Variants of a minibinder against embryo-specific protein 3

The target is embryo-specific protein 3, from seed plants, with this sequence: MKRLRILTVVAIAFTSLPVQGSSTICSYSVEIETTCAQSAATSDHVSVRFGDSEGNLIIVKHLNNPKPLYAAKGGVRRGGYGGFGRCAIDMFEASGQCMSQRVCYLYLKKVGSDDWRPGWVRVLHRQDGGRVVVPVSYMFYFRTFVPENVWYGFDYCHSKGGGFVPHVVSFNE

The binder has 66 residues in two helices and starts as: DRDQFYRELIRNHARKRARRLRDYRRSRAAGDGDQARRDLKQYLRADRDLKLLQNVYRRWLELQQQ

Predicted structure:
């Protein structure tokens, strides 16, 4: 009966079920500098993943709503600015698991064959509706053209003192 | 296995670099100067990425040796 198919659709609608338990959502700013180097800018999609040593993590699969904090004259872009202009500093909002310790790892993934040379990245906690913004991460210095289609970054959480050694990692999904 | 992950990743990037070089040779032989210039740029990008990944893998291997 077609009415049983309607019941199946209602089960799919349960994706809006009440949030379980004590989940706490925190708000963060991810600030990303793109260097002034030749060809540093990109229009490729960029993802970020960051977290602490206690298993808390946030993933933003597509950084696409920048608030430009700085843009050089030569980096002016037409409407629809997606971030990552040359000499730019862009802020992106991210929400998710609350960090209980300093953010000690961060990875970037750029998808596509464009060049991109990020400079530094840091994470700030947005409190009180954004009125209080507190740095909560190490400063992650990339300062290189990142490889395409891989998670490239730093993990200081469990490092044996190799604090400046970048990592390339695979994450499921 | 992390070692297998790095070796597979490097192999895939080496194949990509080889493909970009073939594209450049093809466009150069065809006398298409604008396409050859674009293909050379893509080759140089692939080469840069491969060298970066090889360096990351070398550093990881050094950390495994006590």
């Amino acid at each position: 009966m077609k009415r049983l198919r309607i019941l199946t659709v209602v089960a799919i609608a349960f994706t809006s079920l009440p949030v379980q338990g004590s989940s706490t959502i925190c708000s963060y700013s991810v600030e990303i500098e793109t260097t002034c180097a030749q060809s540093a800018a990109t229009s490729d999609h960029v993802s970020v993943r960051f977290g602490d040593s206690e298993g808390n993590l946030i993933i933003v699969k597509h950084l696409n709503n920048p608030k430009p904090l700085y843009a050089a004259k030569g980096g002016v872009r037409r409407g629809g600015y997606g971030g990552f202009g040359r000499c730019a500093i862009d802020m992106f909002e991210a929400s998710g698991q609350c960090m209980s310790q300093r953010v000690c790892y961060l990875y970037l993934k750029k998808v596509g064959s464009d060049d991109w040379r990020p400079g530094w990245v840091r994470v700030l906690h947005r409190q009180d509706g954004g009125r209080v913004v507190v740095p909560v991460s190490y400063m992650f210095y990339f300062r290189t053209f990142v490889p395409e289609n891989v998670w490239y970054g730093f993990d200081y959480c469990h490092s044996k003192g190799g604090g400046f050694v970048p990592h390339v990692v695979s994450f499921n999904e | 296995d992390r070692d297998q992950f790095y070796r597979e990743l490097i192999r895939n990037h080496a194949r990509k670099r080889a493909r970009r070089l073939r594209d450049y040779r093809r466009s150069r032989a065809a006398g298409d100067g604008d396409q050859a210039r674009r293909d050379l740029k893509q080759y140089l990008r692939a080469d840069r990425d491969l060298k970066l990944l090889q360096n990351v893998y070398r550093r990881w291997l050094e950390l495994q040796q006590q």

The site includes target loop residues S113, D115, F145 to V150, V165, P166 and S170, and strand residues Y152, D155 and H167 to V169. Every structure and every shift in binding here is computed, not measured. Each variant is compared with the reference, the best design so far.

1. Binder Y6 grazes target V168, and binder V56 rests against it. How do Y6R and V56W together look for binding? Poor: predicted binding deteriorates sharply. The model finds no reliable placement for the binder. Tryptophan may crowd the target strand, but neither change is tested alone.

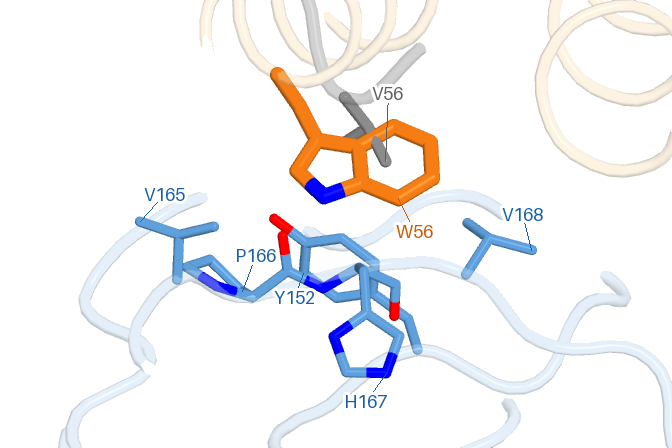
V56W, with the old side chain gray, the new one orange, and target Y152 and V165 to V168 blue. Each close-up shows one of several predicted models, with close polar atoms joined by dashes; the text goes by what most predictions agree on, which may be fewer bonds.

2. L53, on the binder's second helix, lies against target P147 and V168. Could L53M boost affinity? No, it is expected to reduce it. Methionine keeps both partners, so the contacts do not explain the loss; branched leucine may simply fit more snugly.

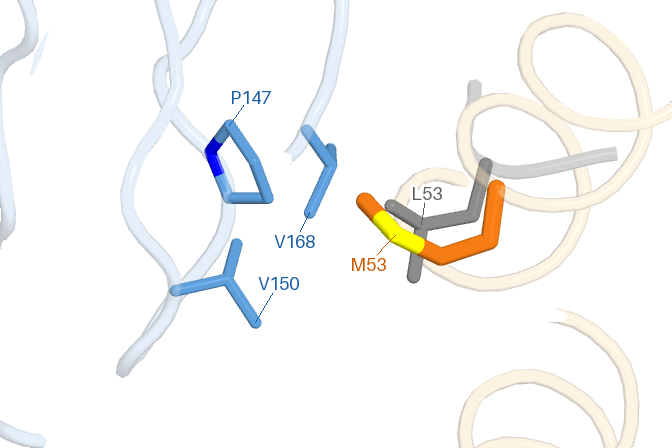
L53M beside target P147, V150 and V168.

3. Binder F5, on the first helix, covers target V168, V169 and S170, while the terminal Q66 skims target K160. Does the binder bind better with F5H and Q66W? No, far worse, by prediction. H5 keeps only S170 and W66 finds no lasting partner, although binder Y6 settles onto V168. The blame cannot be divided between the changes.

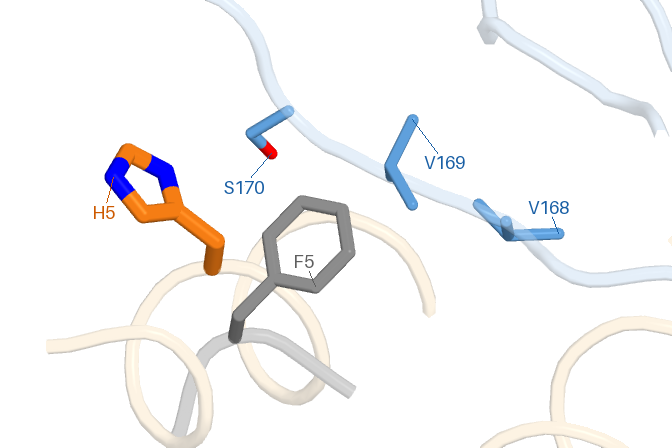
F5H beside target V168, V169 and S170.

4. Binder L9, on the first helix, sits against target V150. Tighter or looser binding after L9F? Much looser, the model predicts. No dependable bound structure emerges, which suggests too little room here for a rigid ring.

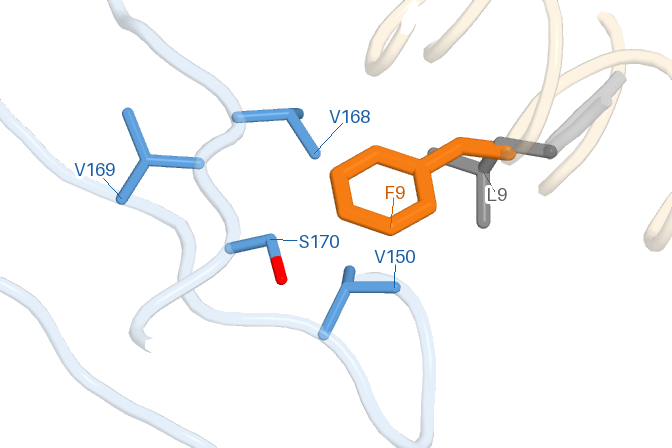
L9F among target V150, V168, V169 and S170.

5. Binder R48, on the second helix, forms a salt bridge with target D115 and leans on F145. R48N would impair recognition: true? True, predicted recognition suffers badly. The complex can no longer be modelled with confidence. Short, neutral asparagine probably replaces neither arginine's charge nor its reach.

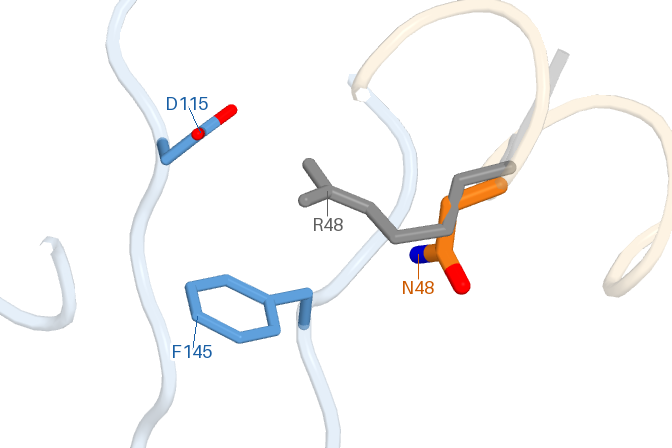
R48N beside target D115 and F145.

6. On the same helix, R45 pairs with target D115 and hydrogen-bonds to the S113 backbone, while L52 nestles against target P147 and Y152. How do R45W and L52R look? Poor, with a steep fall in predicted binding. The binder's placement becomes uncertain. Burying a charge at position 52 is a plausible cause, though the bulky tryptophan may contribute.

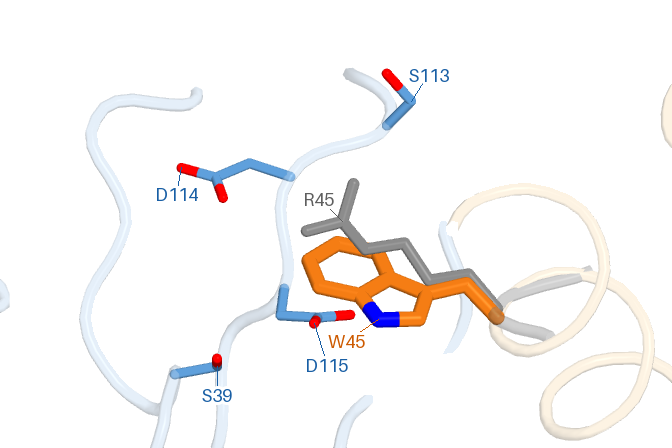
R45W, with the variant laid onto the earlier design's pose, near target S39, S113, D114 and D115.

7. Binder H13 and Q42, one on each helix, only brush target E148 and S113, respectively. Could H13D with Q42S strengthen binding? No, the pair is predicted to weaken it greatly. There is no trustworthy complex to inspect. Aspartate might repel E148, but its effect cannot be separated from serine's.

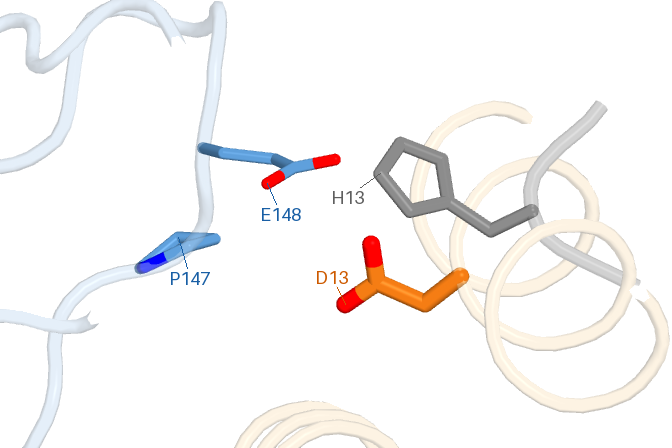
H13D beside target P147 and E148.

8. Return to binder F5, spread across target V168, V169 and S170. Does the binder do better with F5E? Yes, predicted binding improves, and this variant becomes the reference. E5 touches V169 and hydrogen-bonds to the S170 backbone. Elsewhere, target E148 loses both its salt bridge to binder K16 and its unfavorable closeness to binder D49. This spot may suit a flexible polar side chain better than a ring.

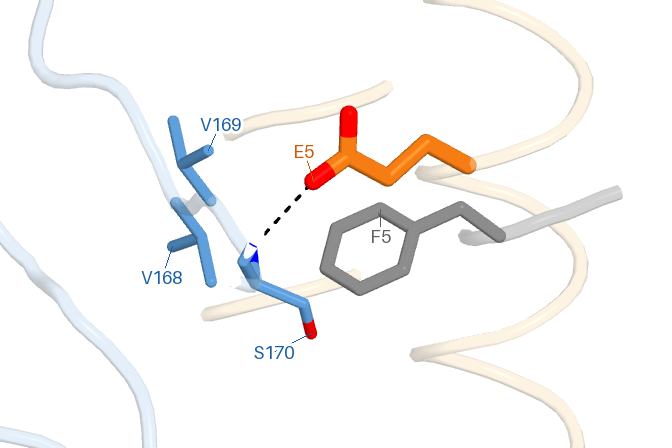
F5E beside target V168, V169 and S170.

9. Binder E5 now meets target V169 and the S170 backbone. Tighter or looser after E5W? Looser, as computed. Tryptophan spans V168 to S170 but lacks the hydrogen bond. Binder K16 and D49 return to target E148, and binder V56 leaves target P166. Covering more of this strand apparently does not make up for what is lost.

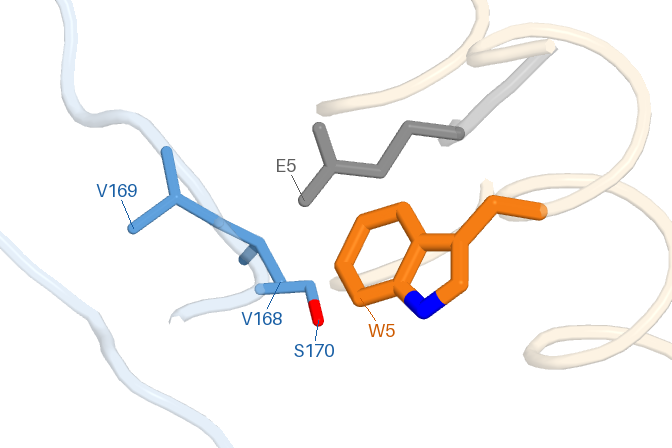
E5W beside target V168, V169 and S170.

10. Binder L52 is seated on target P147 and Y152. L52A would impair recognition: true? True, and severely, in the prediction. The binder adopts a different pose, in which A52 hardly reaches target V168. Leucine's nonpolar bulk probably anchors the second helix.

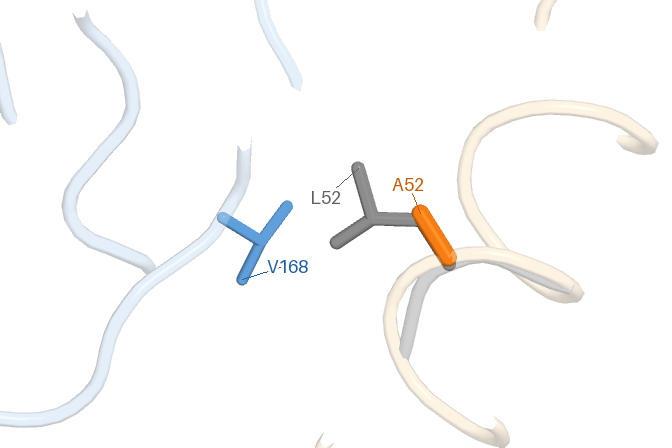
L52A, with the old binder laid onto the new pose, near target V168.

11. In the reference, binder R59, late in the second helix, makes only glancing contact with target V165. How does R59L look? Promising: predicted binding improves, and the change joins F5E in the reference. Leucine packs against V165, whose nonpolar side chain likely prefers a hydrocarbon neighbor to a charged one.

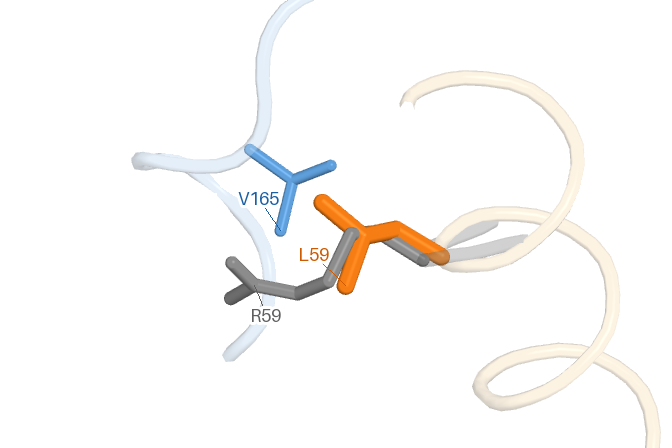
R59L beside target V165.

12. Binder Y6 lightly touches target H167 and V168. Could Y6I boost affinity? No, predicted binding stays about level, and the reference stands. I6 presses on V168, binder L9 gains target V150 and V168, and binder K16 pairs with target E148. Why these added contacts bring no benefit is unclear.

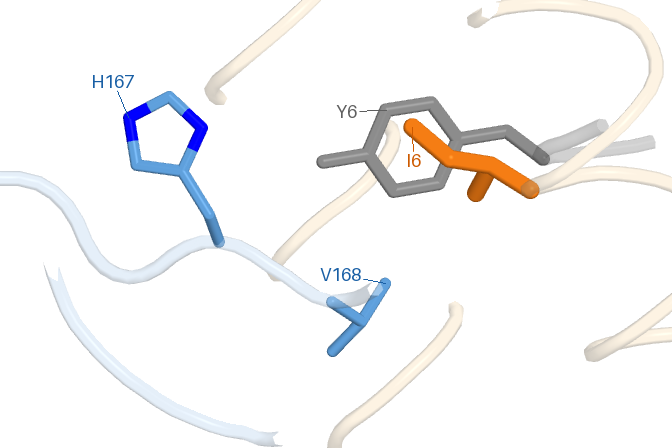
Y6I beside target H167 and V168.

13. Binder L9 just reaches target V150 and V168, while R45 holds target D115 and the S113 backbone. Does the binder bind better with L9A and R45T? Yes, the model says better, and both enter the reference. A9 and T45 only graze those partners. Binder R2, however, gains a salt bridge to target D155 and both packing and a hydrogen bond with H167. Binder L53 and V56 release target V168, and V56 also leaves H167. Smaller side chains may let the helices settle differently, though neither change can claim the credit alone.

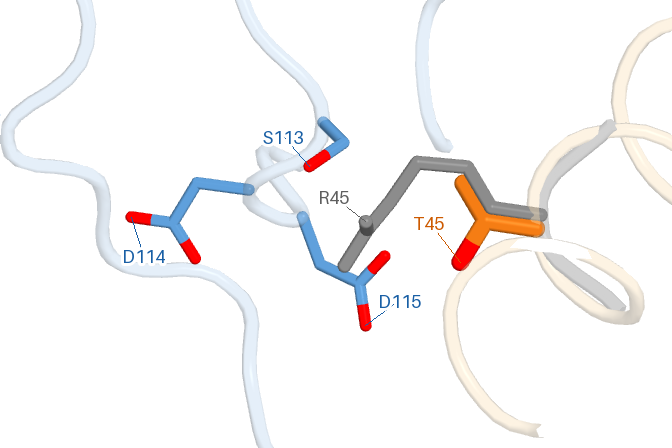
R45T beside target S113, D114 and D115.

14. Binder D49, on the second helix, rests on target P147 and hydrogen-bonds to the E148 backbone, close to that residue's negative charge. Tighter or looser after D49K? Far looser, by prediction. Lysine forms salt bridges with target D115 and E148 and lies along F145 to P147, but the binder shifts and its R2 loses target D155 and H167. Attractive local pairing seems to come at the expense of the overall fit.

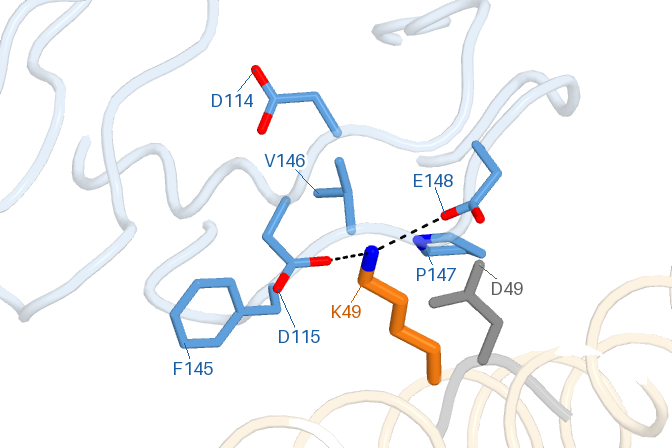
D49K among target D114, D115 and F145 to E148.

15. Binder K41, also on the second helix, has a salt bridge to target D115. K41R would impair recognition: true? Not true; predicted recognition holds steady, and the reference keeps lysine. Arginine makes the same bridge, so either positive side chain appears to serve.

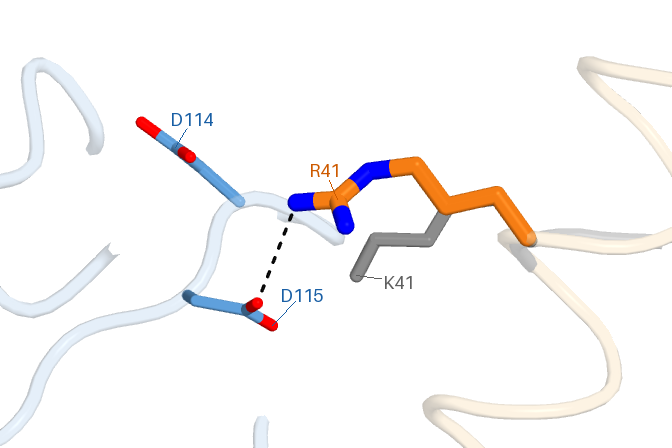
K41R beside target D114 and D115.

16. Binder Y6 now lies against target H167 and V168 and hydrogen-bonds to the P166 backbone. How does Y6H look? Poor; modelled binding deteriorates. Histidine retains only V168. Isoleucine managed with that one contact in an earlier reference, so histidine's greater polarity may matter alongside the lost bond.

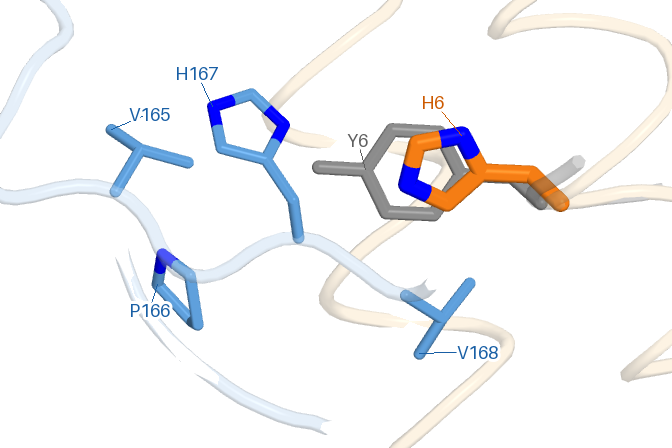
Y6H beside target V165, P166, H167 and V168.

17. Binder E5 currently rests on target V169. Could E5Y boost affinity? No, it is predicted to reduce it greatly. Tyrosine covers V168 to S170 and bonds to the V169 backbone. Despite some gains elsewhere, binder R2 loses its bridge to target D155, and binder Y6 moves its hydrogen bond from target P166 to V168. Again, a ring here seems to disturb more useful contacts.

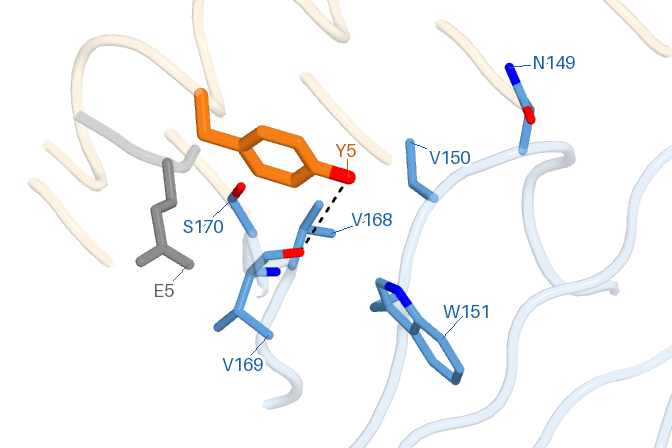
E5Y among target N149 to W151 and V168 to S170.

The best design is variant 13, which carries F5E, L9A, R45T and R59L and is predicted to bind far better than the start, in a confidently modelled complex. Its sequence is: DRDQEYREAIRNHARKRARRLRDYRRSRAAGDGDQARRDLKQYLTADRDLKLLQNVYRLWLELQQQ

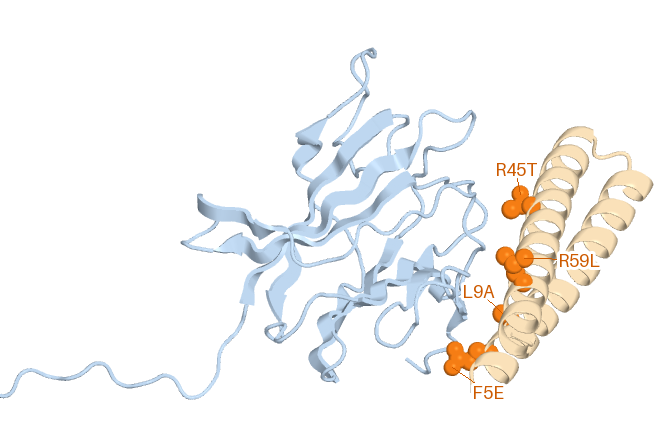
The final complex, with the target pale blue, the binder pale orange, and side chains that differ from the start as orange spheres.

So what does this target want from a binder? The predictions favor a nonpolar face on the second helix, with L52 on target P147 and Y152, L53 on P147, V56 on P166, and L59 and L63 on V165. Beside it they favor positive charge facing target D115, from arginine at binder position 48 and lysine or arginine at 41. Binder D49 is preferred to lysine despite nearby target E148, which pairs with binder K16 and R20. On the first helix they favor glutamate at 5, tyrosine at 6 (isoleucine also served in an earlier reference), and R2 reaching target D155 and H167, an arrangement that appears when positions 9 and 45 are both small.

The predictions disfavor aromatic rings at binder positions 5 and 9, histidine at 6, asparagine at 48, alanine at 52 and methionine at 53. They also caution against judging a change by its own contacts, since a side chain that touches more of the target can cost the binder its hold elsewhere.